# An antibody Fv at the surface of ThiS

The starting design was an antibody Fv modelled against the sulfur carrier protein ThiS from Lachnospiraceae. All structures and binding effects described here were predicted, and none was measured.

Target sequence: MVTVNGKYLDVAGQNLAAFLEESGYKPVRIVVEINEEIIPRETYADITFNDGDCVEVVSFMGGGAL

Starting design: VH: QVQLVQSGAEVKKPGSSVKVSCKASGYTLNSLALEWVRQAPGQGLEWMGIILPIDGITDYNQRFKGRVTITADESTSTAYMELSSLRSEDTAVYYCARRLGFRSTRLDLWGQGTLVTVSS VL: DIVMTQTPLSLSVTPGQPASISCRSSQSLVNSNGYNYLHWYLQKPGQSPQLLIYEASKRASGVPDRFSGSGSGTDFTLKISRVEAEDVGVYYCMQSITSTLTFGQGTKLEIK

The two are predicted to dock like this:
């Protein structure tokens, strides 16, 4: 099991980029932190969730359009 | 040793801008988020904004109405906070602080502070 | 913005005695994930703030176990079981449940 934003999900073994797309996240407006480590955006496609991962997906409201 | 070292005190006139630097040493600037917090004389702490240096994403306290700009330069390991259209109410000590963990929000390392005085 | 209200605003404590500081928020600081987005900082005289407690009750690295935090939702307490001279300063609670962080007004602790 993986925790995403405090919720248990059965996503171990899934690709991070694919997960974000399926969940409706827009990469330019988020940051991903896995086990308190910021994941560089250019590496999302190379990351696979491991069992026990604690993931935070944070949306930023910077100066862009809503 | 791990530290954040800020630029020196500044005296500014109303209507001008100030740019405060914050140099990281002992850790990689891009590895963690960095925040800015100010403290007016004899007052409490006020959050100004955050940057993720690795990709330049920022978020700001709307109370500043677009007057604040936070940037970072990994090549010099230095972040910057620029506050424009200065008013006397902007007289404060300005701190940079790194953020360890978005959920846990641990501001575990702070710069020494930079006094900015705005007077005519 | 979430308003954070600390009481008392100042304390004068004999060394070795306990101290207790209350922090109340205008909105709940816990969401569906069960975490309390409430943290405590100490600013010693002439110094930058330093982290004491995060997520209401977890001590930061290097913080002595005489410091403890408790509470949930809107009411939180920082306790010092035996105050020492080095504990002098201003204590702030901070919420991070919203993107805009807000601090309490501070509680000044002095030795008498």
């Amino acid at each position: 099991m993986v925790t995403v934003n405090g919720k248990y999900l059965d996503v171990a073994g899934q690709n991070l980029a694919a997960f974000l797309e399926e969940s409706g996240y827009k990469p330019v407006r988020i940051v991903v932190e896995i086990n308190e480590e910021i994941i560089p955006r250019e590496t999302y496609a190379d990351i696979t969730f491991n069992d026990g991962d604690c993931v935070e997906v944070v949306s930023f409201m910077g100066g862009g359009a809503l | 040793q791990v530290q954040l070292v800020q630029s020196g005190a500044e005296v500014k006139k109303p209507g001008s801008s100030v740019k405060v630097s914050c140099k990281a040493s002992g850790y990689t600037l891009n590895s963690l988020a960095l925040e800015w917090v100010r403290q007016a004389p004899g007052q409490g702490l006020e959050w100004m904004g955050i940057i993720l240096p690795i990709d330049g994403i920022t978020d700001y306290n709307q109370r500043f109405k677009g007057r604040v700009t936070i940037t970072a330069d990994e090549s010099t390991s230095t972040a910057y906070m620029e506050l424009s259209s200065l008013r006397s109410e902007d007289t404060a000590v300005y701190y940079c602080a790194r953020r360890l963990g978005f959920r846990s929000t641990r501001l575990d390392l702070w710069g020494q502070g930079t006094l900015v005085t705005v007077s005519s | 913005d979430i308003v954070m209200t600390q009481t008392p605003l100042s304390l004068s404590v004999t060394p070795g005695q306990p101290a207790s500081i209350s922090c109340r928020s205008s909105q709940s600081l816990v969401n569906s994930n069960g975490y309390n987005y409430l943290h405590w900082y100490l600013q010693k005289p002439g110094q930058s703030p330093q982290l004491l407690i995060y997520e209401a009750s977890k001590r930061a690295s290097g913080v002595p176990d005489r410091f403890s935090g408790s509470g949930s939702g809107t009411d939180f307490t920082l306790k010092i079981s035996r105050v020492e001279a080095e504990d002098v300063g201003v204590y702030y609670c901070m919420q991070s449940i919203t993107s805009t962080l807000t601090f309490g007004q501070g509680t000044k602790l002095e030795i008498k």

Residues were numbered sequentially along each chain. In CDR-H2, heavy-chain Ile50, Leu52, Ile57 and Asp59 gathered around target Phe60, while heavy-chain Ile54 and Asp55 met target Pro40 and Arg41. In CDR-H3, heavy-chain Phe102 lay against target Val31, Ile38, Val58 and Phe60, and heavy-chain Arg106 paired with target Glu36. Each variant was compared with the parent sequence, meaning the best design up to that point.

## CDR-H3 and its charges

Heavy-chain Arg106Tyr replaced the arginine that formed a salt bridge with target Glu36. Set against the parent sequence, the variant was predicted to bind less well and was dropped. Its pose could not be modelled reliably, so the loss of the charge pair was only a plausible explanation.

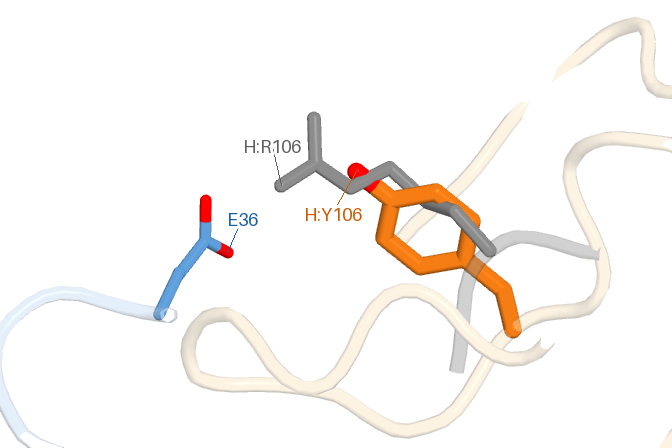
Heavy-chain Arg106Tyr is overlaid on the parent's pose near target Glu36, with the old side chain gray, the new one orange and the target blue. These views use one predicted model apiece and draw its polar contacts as dashes; some don't hold up in repeat predictions, and the text doesn't count them.

Heavy-chain Thr105Arg changed a residue with no consistent target contact. The variant showed a computed gain in affinity and became the parent sequence. The arginine only grazed target Leu66, but the pose shifted: heavy-chain Ile50 and Leu52 met target Leu66, heavy-chain Ile54 reached target Ile38, and heavy-chain Ile50 and Asp59 left target Phe60. The benefit probably came from this reseating.

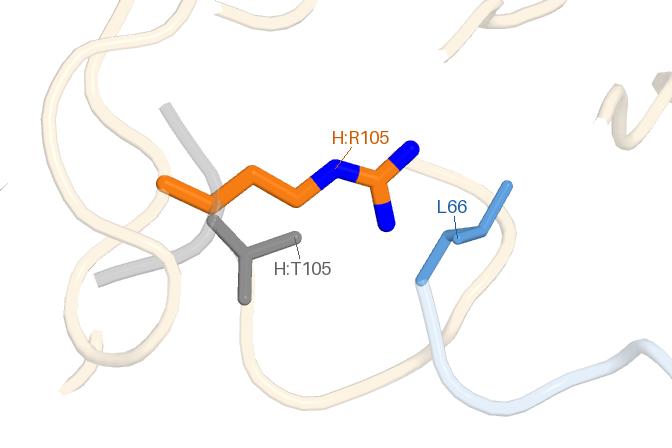
Heavy-chain Thr105Arg is shown with target Leu66.

## The heavy-chain loops around target Val31 and Ile38

Heavy-chain Asp55Tyr put an aromatic ring in place of an acid paired with target Arg41. As a result, predicted affinity rose greatly, and the substitution was carried forward. The tyrosine rested against target Val31 and Arg41 and hydrogen-bonded to the latter's backbone. Covering nonpolar surface while keeping a polar contact seemed worth more than the salt bridge, whose partners water could also satisfy.

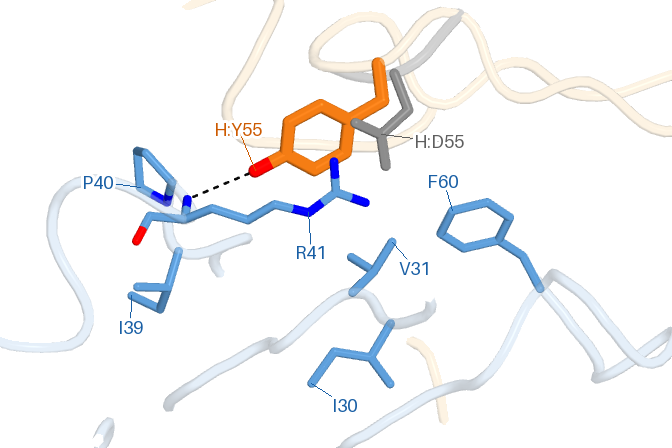
Heavy-chain Asp55Tyr is shown among target residues including Val31, Pro40, Arg41 and Phe60.

Heavy-chain Gly101His added a side chain where glycine had lightly brushed target Glu33 and Glu36. Its modelled binding was far inferior to the parent's, so glycine stayed. The histidine pressed against target Glu36 and Glu56, and the pose moved. Despite new contacts elsewhere, heavy-chain Tyr55 and Arg99 lost their hydrogen bonds to the backbones of target Arg41 and Leu66. The loop may have needed glycine's small size or flexibility.

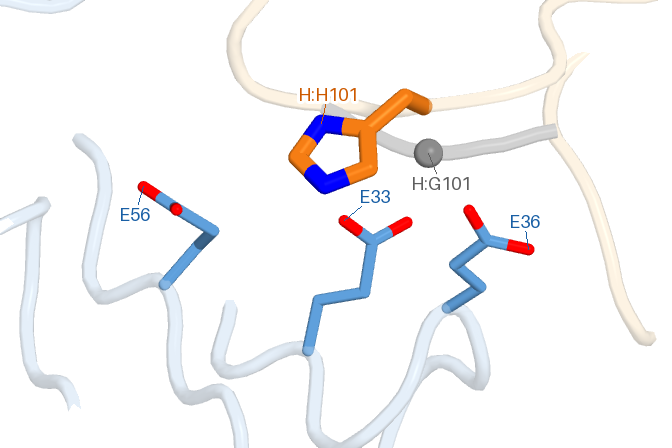
Heavy-chain Gly101His is shown with target Glu33, Glu36 and Glu56.

Heavy-chain Ile54Val shortened a side chain lying on target Ile38 and Pro40. The variant registered a predicted loss in affinity and was set aside. Valine scarcely reached either residue, suggesting that isoleucine's extra carbon was needed for close packing.

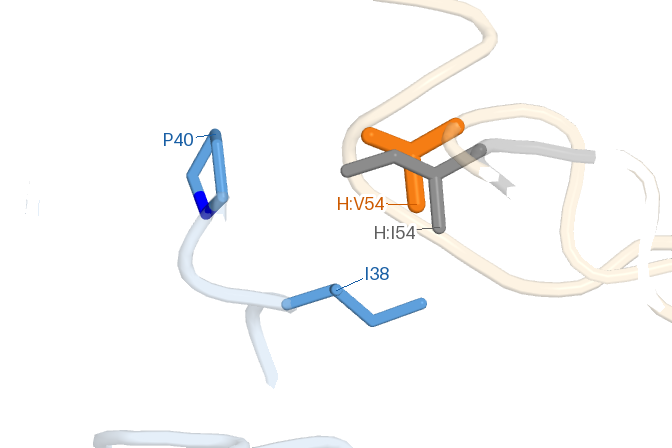
Heavy-chain Ile54Val is shown with target Ile38 and Pro40.

## CDR-L3 and CDR-H1

Light-chain Ile97Phe enlarged a residue that made no lasting contact with ThiS. Predicted affinity was essentially neither gained nor lost, and the parent sequence stood. Phenylalanine did not engage the target either, which probably explained the indifference.

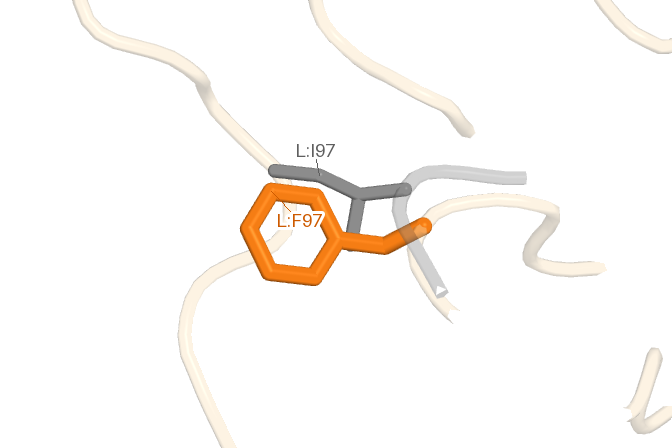
Light-chain Ile97Phe is shown with no target residue near enough to draw.

Heavy-chain Asn30Phe replaced a small polar residue that skimmed target Ile38. Compared with the parent, the variant was predicted to bind far less well and was rejected. The ring found no stable partner on the target, while heavy-chain Arg99 gained packing against target Leu66. These contacts did not explain so large a loss.

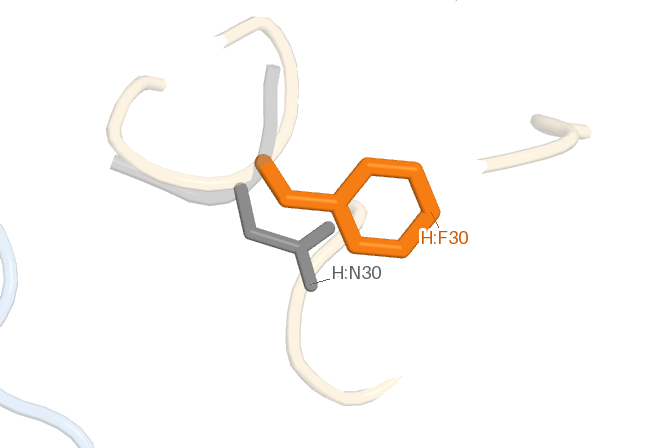
Heavy-chain Asn30Phe is shown with no target residue in drawing range.

## Side chains of CDR-H2 and CDR-H3

Heavy-chain Ile54Asn placed an amide where isoleucine had covered target Ile38 and Pro40. The computed result was a large loss in affinity, and isoleucine was retained. Asparagine kept the Pro40 contact and hydrogen-bonded to target Glu42 and the backbone of target Arg41. However, heavy-chain Tyr55 switched from that backbone to other partners, and heavy-chain Ser31 lost its backbone bond to target Ile38. Taken with valine, this suggested that the site needed nonpolar bulk, which new hydrogen bonds could not replace.

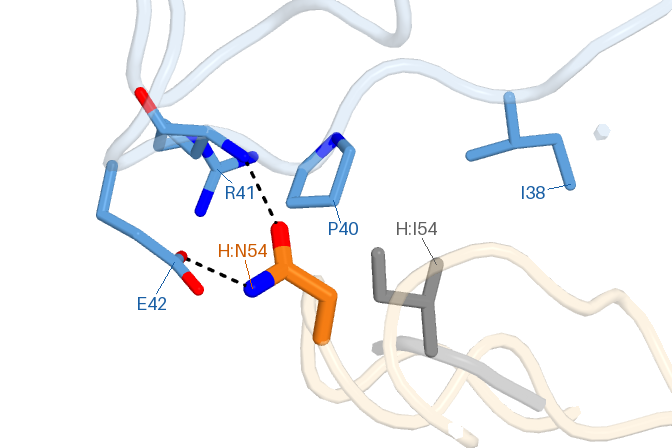
Heavy-chain Ile54Asn is shown with target Ile38, Pro40, Arg41 and Glu42.

Heavy-chain Phe102Leu removed a ring nestled among target Val31, Glu33, Ile38, Glu56, Val58 and Leu66. With this substitution, predicted affinity fell, so phenylalanine stayed. Leucine preserved the backbone hydrogen bond to target Glu33 but lay against only Glu33 and Val58. It was apparently too small to span the patch.

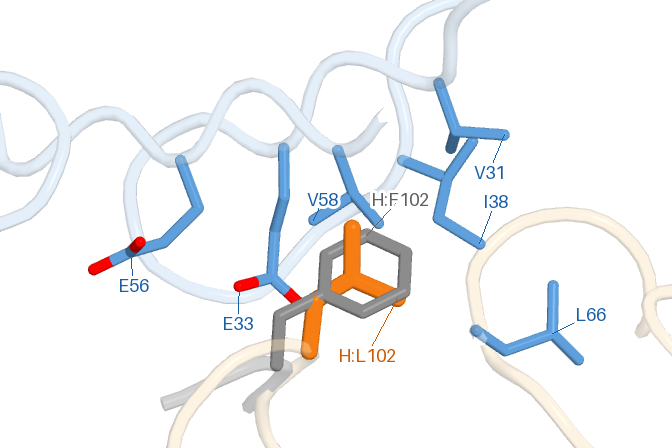
Heavy-chain Phe102Leu is shown with target Val31, Glu33, Ile38, Glu56, Val58 and Leu66.

## The target's C-terminus

Heavy-chain Arg105Trp exchanged the arginine that grazed target Leu66 for a bulky aromatic residue. Against the parent sequence, its computed binding was far inferior, and it was discarded. Tryptophan touched Leu66 just as lightly, but heavy-chain Arg99 and Phe102 both lost their contacts with that target residue. As with threonine, the identity of this side chain seemed to matter mainly through other residues' contacts.

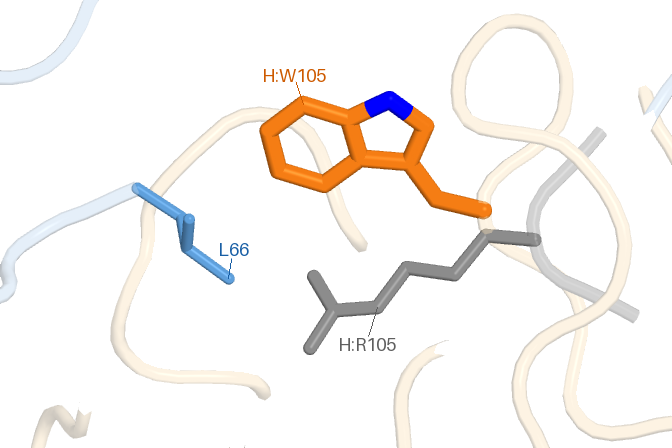
Heavy-chain Arg105Trp is shown with target Leu66.

Light-chain Leu101Arg altered a CDR-L3 residue with no persistent target contact. The variant gave a predicted gain in affinity and became the parent sequence. The arginine hydrogen-bonded to the backbone of target Leu66. Heavy-chain Arg99 gained a salt bridge with target Glu33, and heavy-chain Arg105 settled against target Ala65 and Leu66, although heavy-chain Leu52 and Ile57 left Leu66. A long hydrogen-bond donor probably helped position the target's tail.

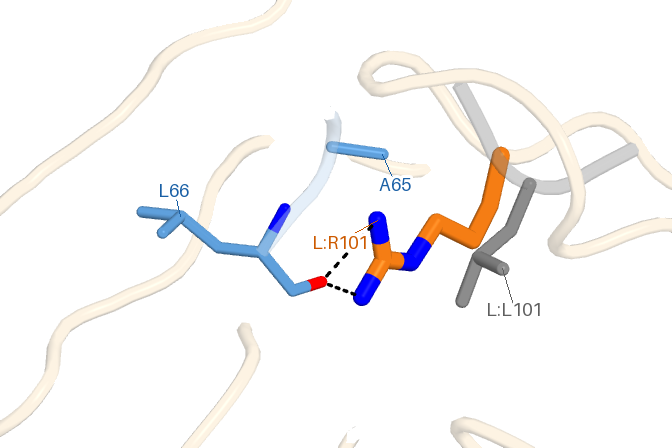
Light-chain Leu101Arg is shown with target Ala65 and Leu66.

## Charged and polar groups across the site

Heavy-chain Leu32Lys introduced a positive charge where leucine had brushed target Glu36, Glu37 and Ile38. Modelled affinity neither rose nor fell appreciably, and leucine was kept. Lysine only skimmed target Glu36 and Ile38, while heavy-chain Leu100 lost its packing against Glu36. Nearness to acidic residues apparently offered little without a salt bridge.

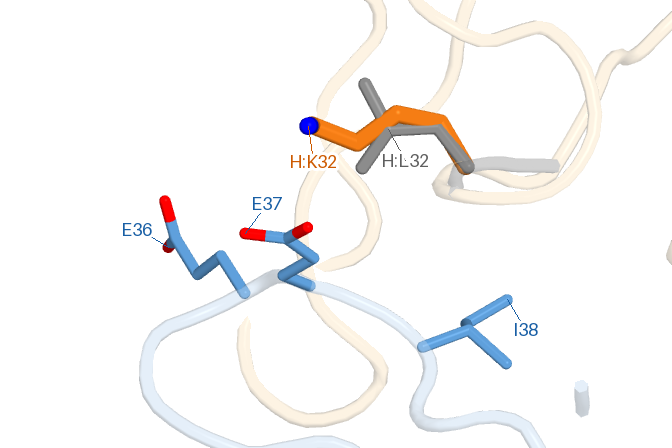
Heavy-chain Leu32Lys is shown with target Glu36, Glu37 and Ile38.

Heavy-chain Tyr55Glu replaced the ring that lay on target Val31 and Arg41 and bonded to the Arg41 backbone. Beside the parent, the variant was predicted to bind more weakly and was dropped. Glutamate formed a salt bridge with target Arg41, as aspartate had. Both acids trailed tyrosine, supporting the inference that its packing and backbone bond outweighed charge pairing here.

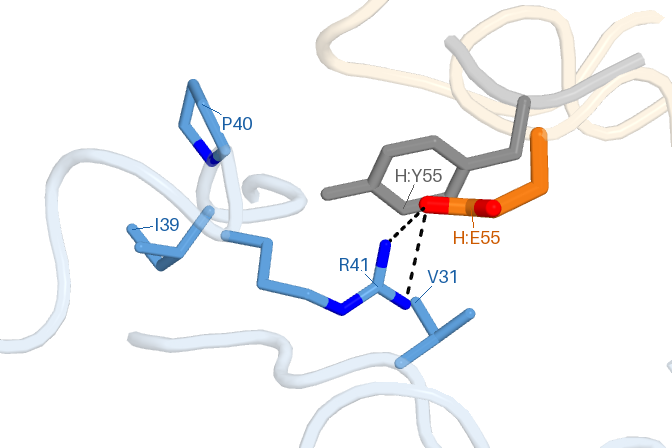
Heavy-chain Tyr55Glu is shown with target Val31, Ile39, Pro40 and Arg41.

Heavy-chain Arg106Glu reversed the charge of the residue paired with target Glu36. The outcome was a computed loss in affinity, so arginine remained. Two negative groups now sat close together, and new contacts from light-chain Tyr35 to target Gly6 and Glu56 did not compensate. Together with the tyrosine variant at this position, this pointed to a need for positive charge.

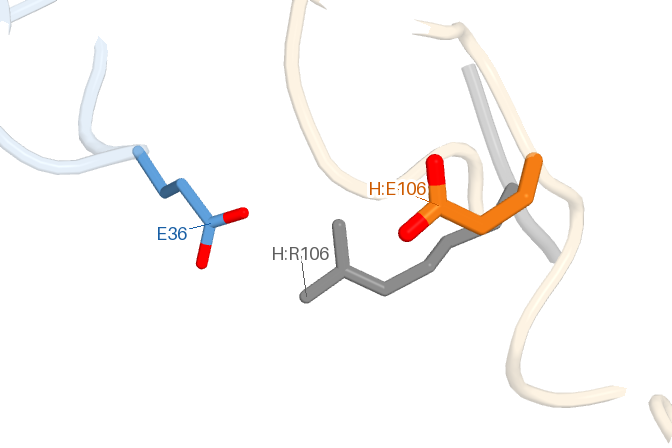
Heavy-chain Arg106Glu is shown with target Glu36.

Light-chain Arg101Met removed the group that hydrogen-bonded to the backbone of target Leu66. Predicted affinity declined as a result, and the parent sequence was kept. Methionine had no stable target contact, heavy-chain Arg99 lost its salt bridge with target Glu33, and heavy-chain Arg105 loosened from target Leu66. Neither methionine nor leucine could donate a side-chain hydrogen bond, which probably explained why both trailed arginine.

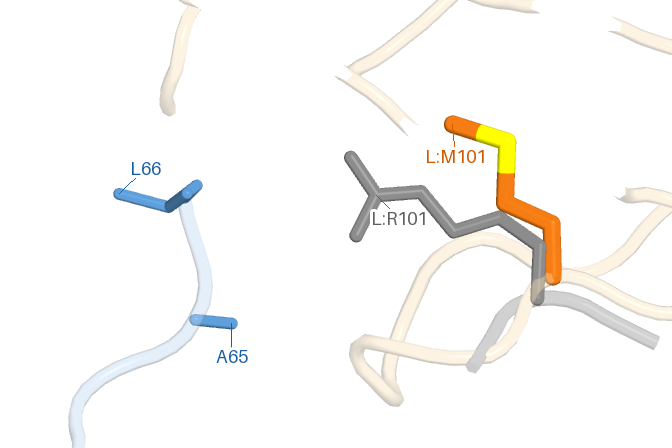
Light-chain Arg101Met is shown with target Ala65 and Leu66.

## The whole interface

The best design combined heavy-chain Asp55Tyr + Thr105Arg with light-chain Leu101Arg. It was predicted to bind far better than the starting design, and its interface was modelled with confidence.

Final design: VH: QVQLVQSGAEVKKPGSSVKVSCKASGYTLNSLALEWVRQAPGQGLEWMGIILPIYGITDYNQRFKGRVTITADESTSTAYMELSSLRSEDTAVYYCARRLGFRSRRLDLWGQGTLVTVSS VL: DIVMTQTPLSLSVTPGQPASISCRSSQSLVNSNGYNYLHWYLQKPGQSPQLLIYEASKRASGVPDRFSGSGSGTDFTLKISRVEAEDVGVYYCMQSITSTRTFGQGTKLEIK

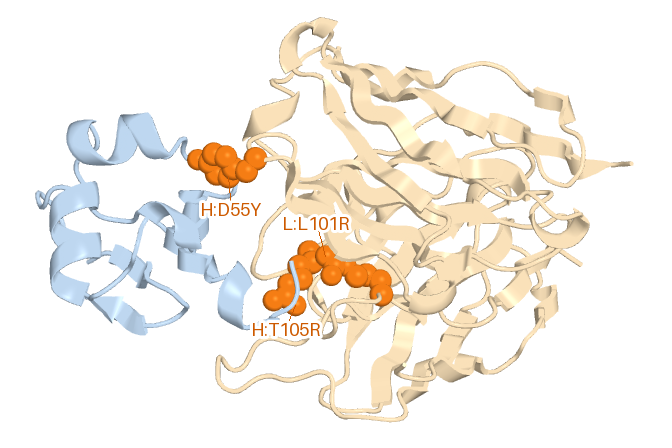
The final complex is shown with the target pale blue, the binder pale orange and the side chains that differ from the start as orange spheres.

The predictions favored an aromatic ring at heavy-chain 102 across the target patch of Val31, Ile38 and Val58, tyrosine at heavy-chain 55 against target Val31 and Arg41, and isoleucine at heavy-chain 54 over target Ile38 and Pro40. Around this core they favored arginine, at heavy-chain 106 opposite target Glu36 and at heavy-chain 105 and light-chain 101 beside the target's C-terminus.

In the heavy chain, they disfavored smaller side chains at 54 and 102, an amide at 54, acids at 55 and 106, and the rings tried in place of Asn30, Gly101, Arg105 and Arg106. At light-chain 101, they disfavored nonpolar side chains unable to hydrogen-bond to the target's tail.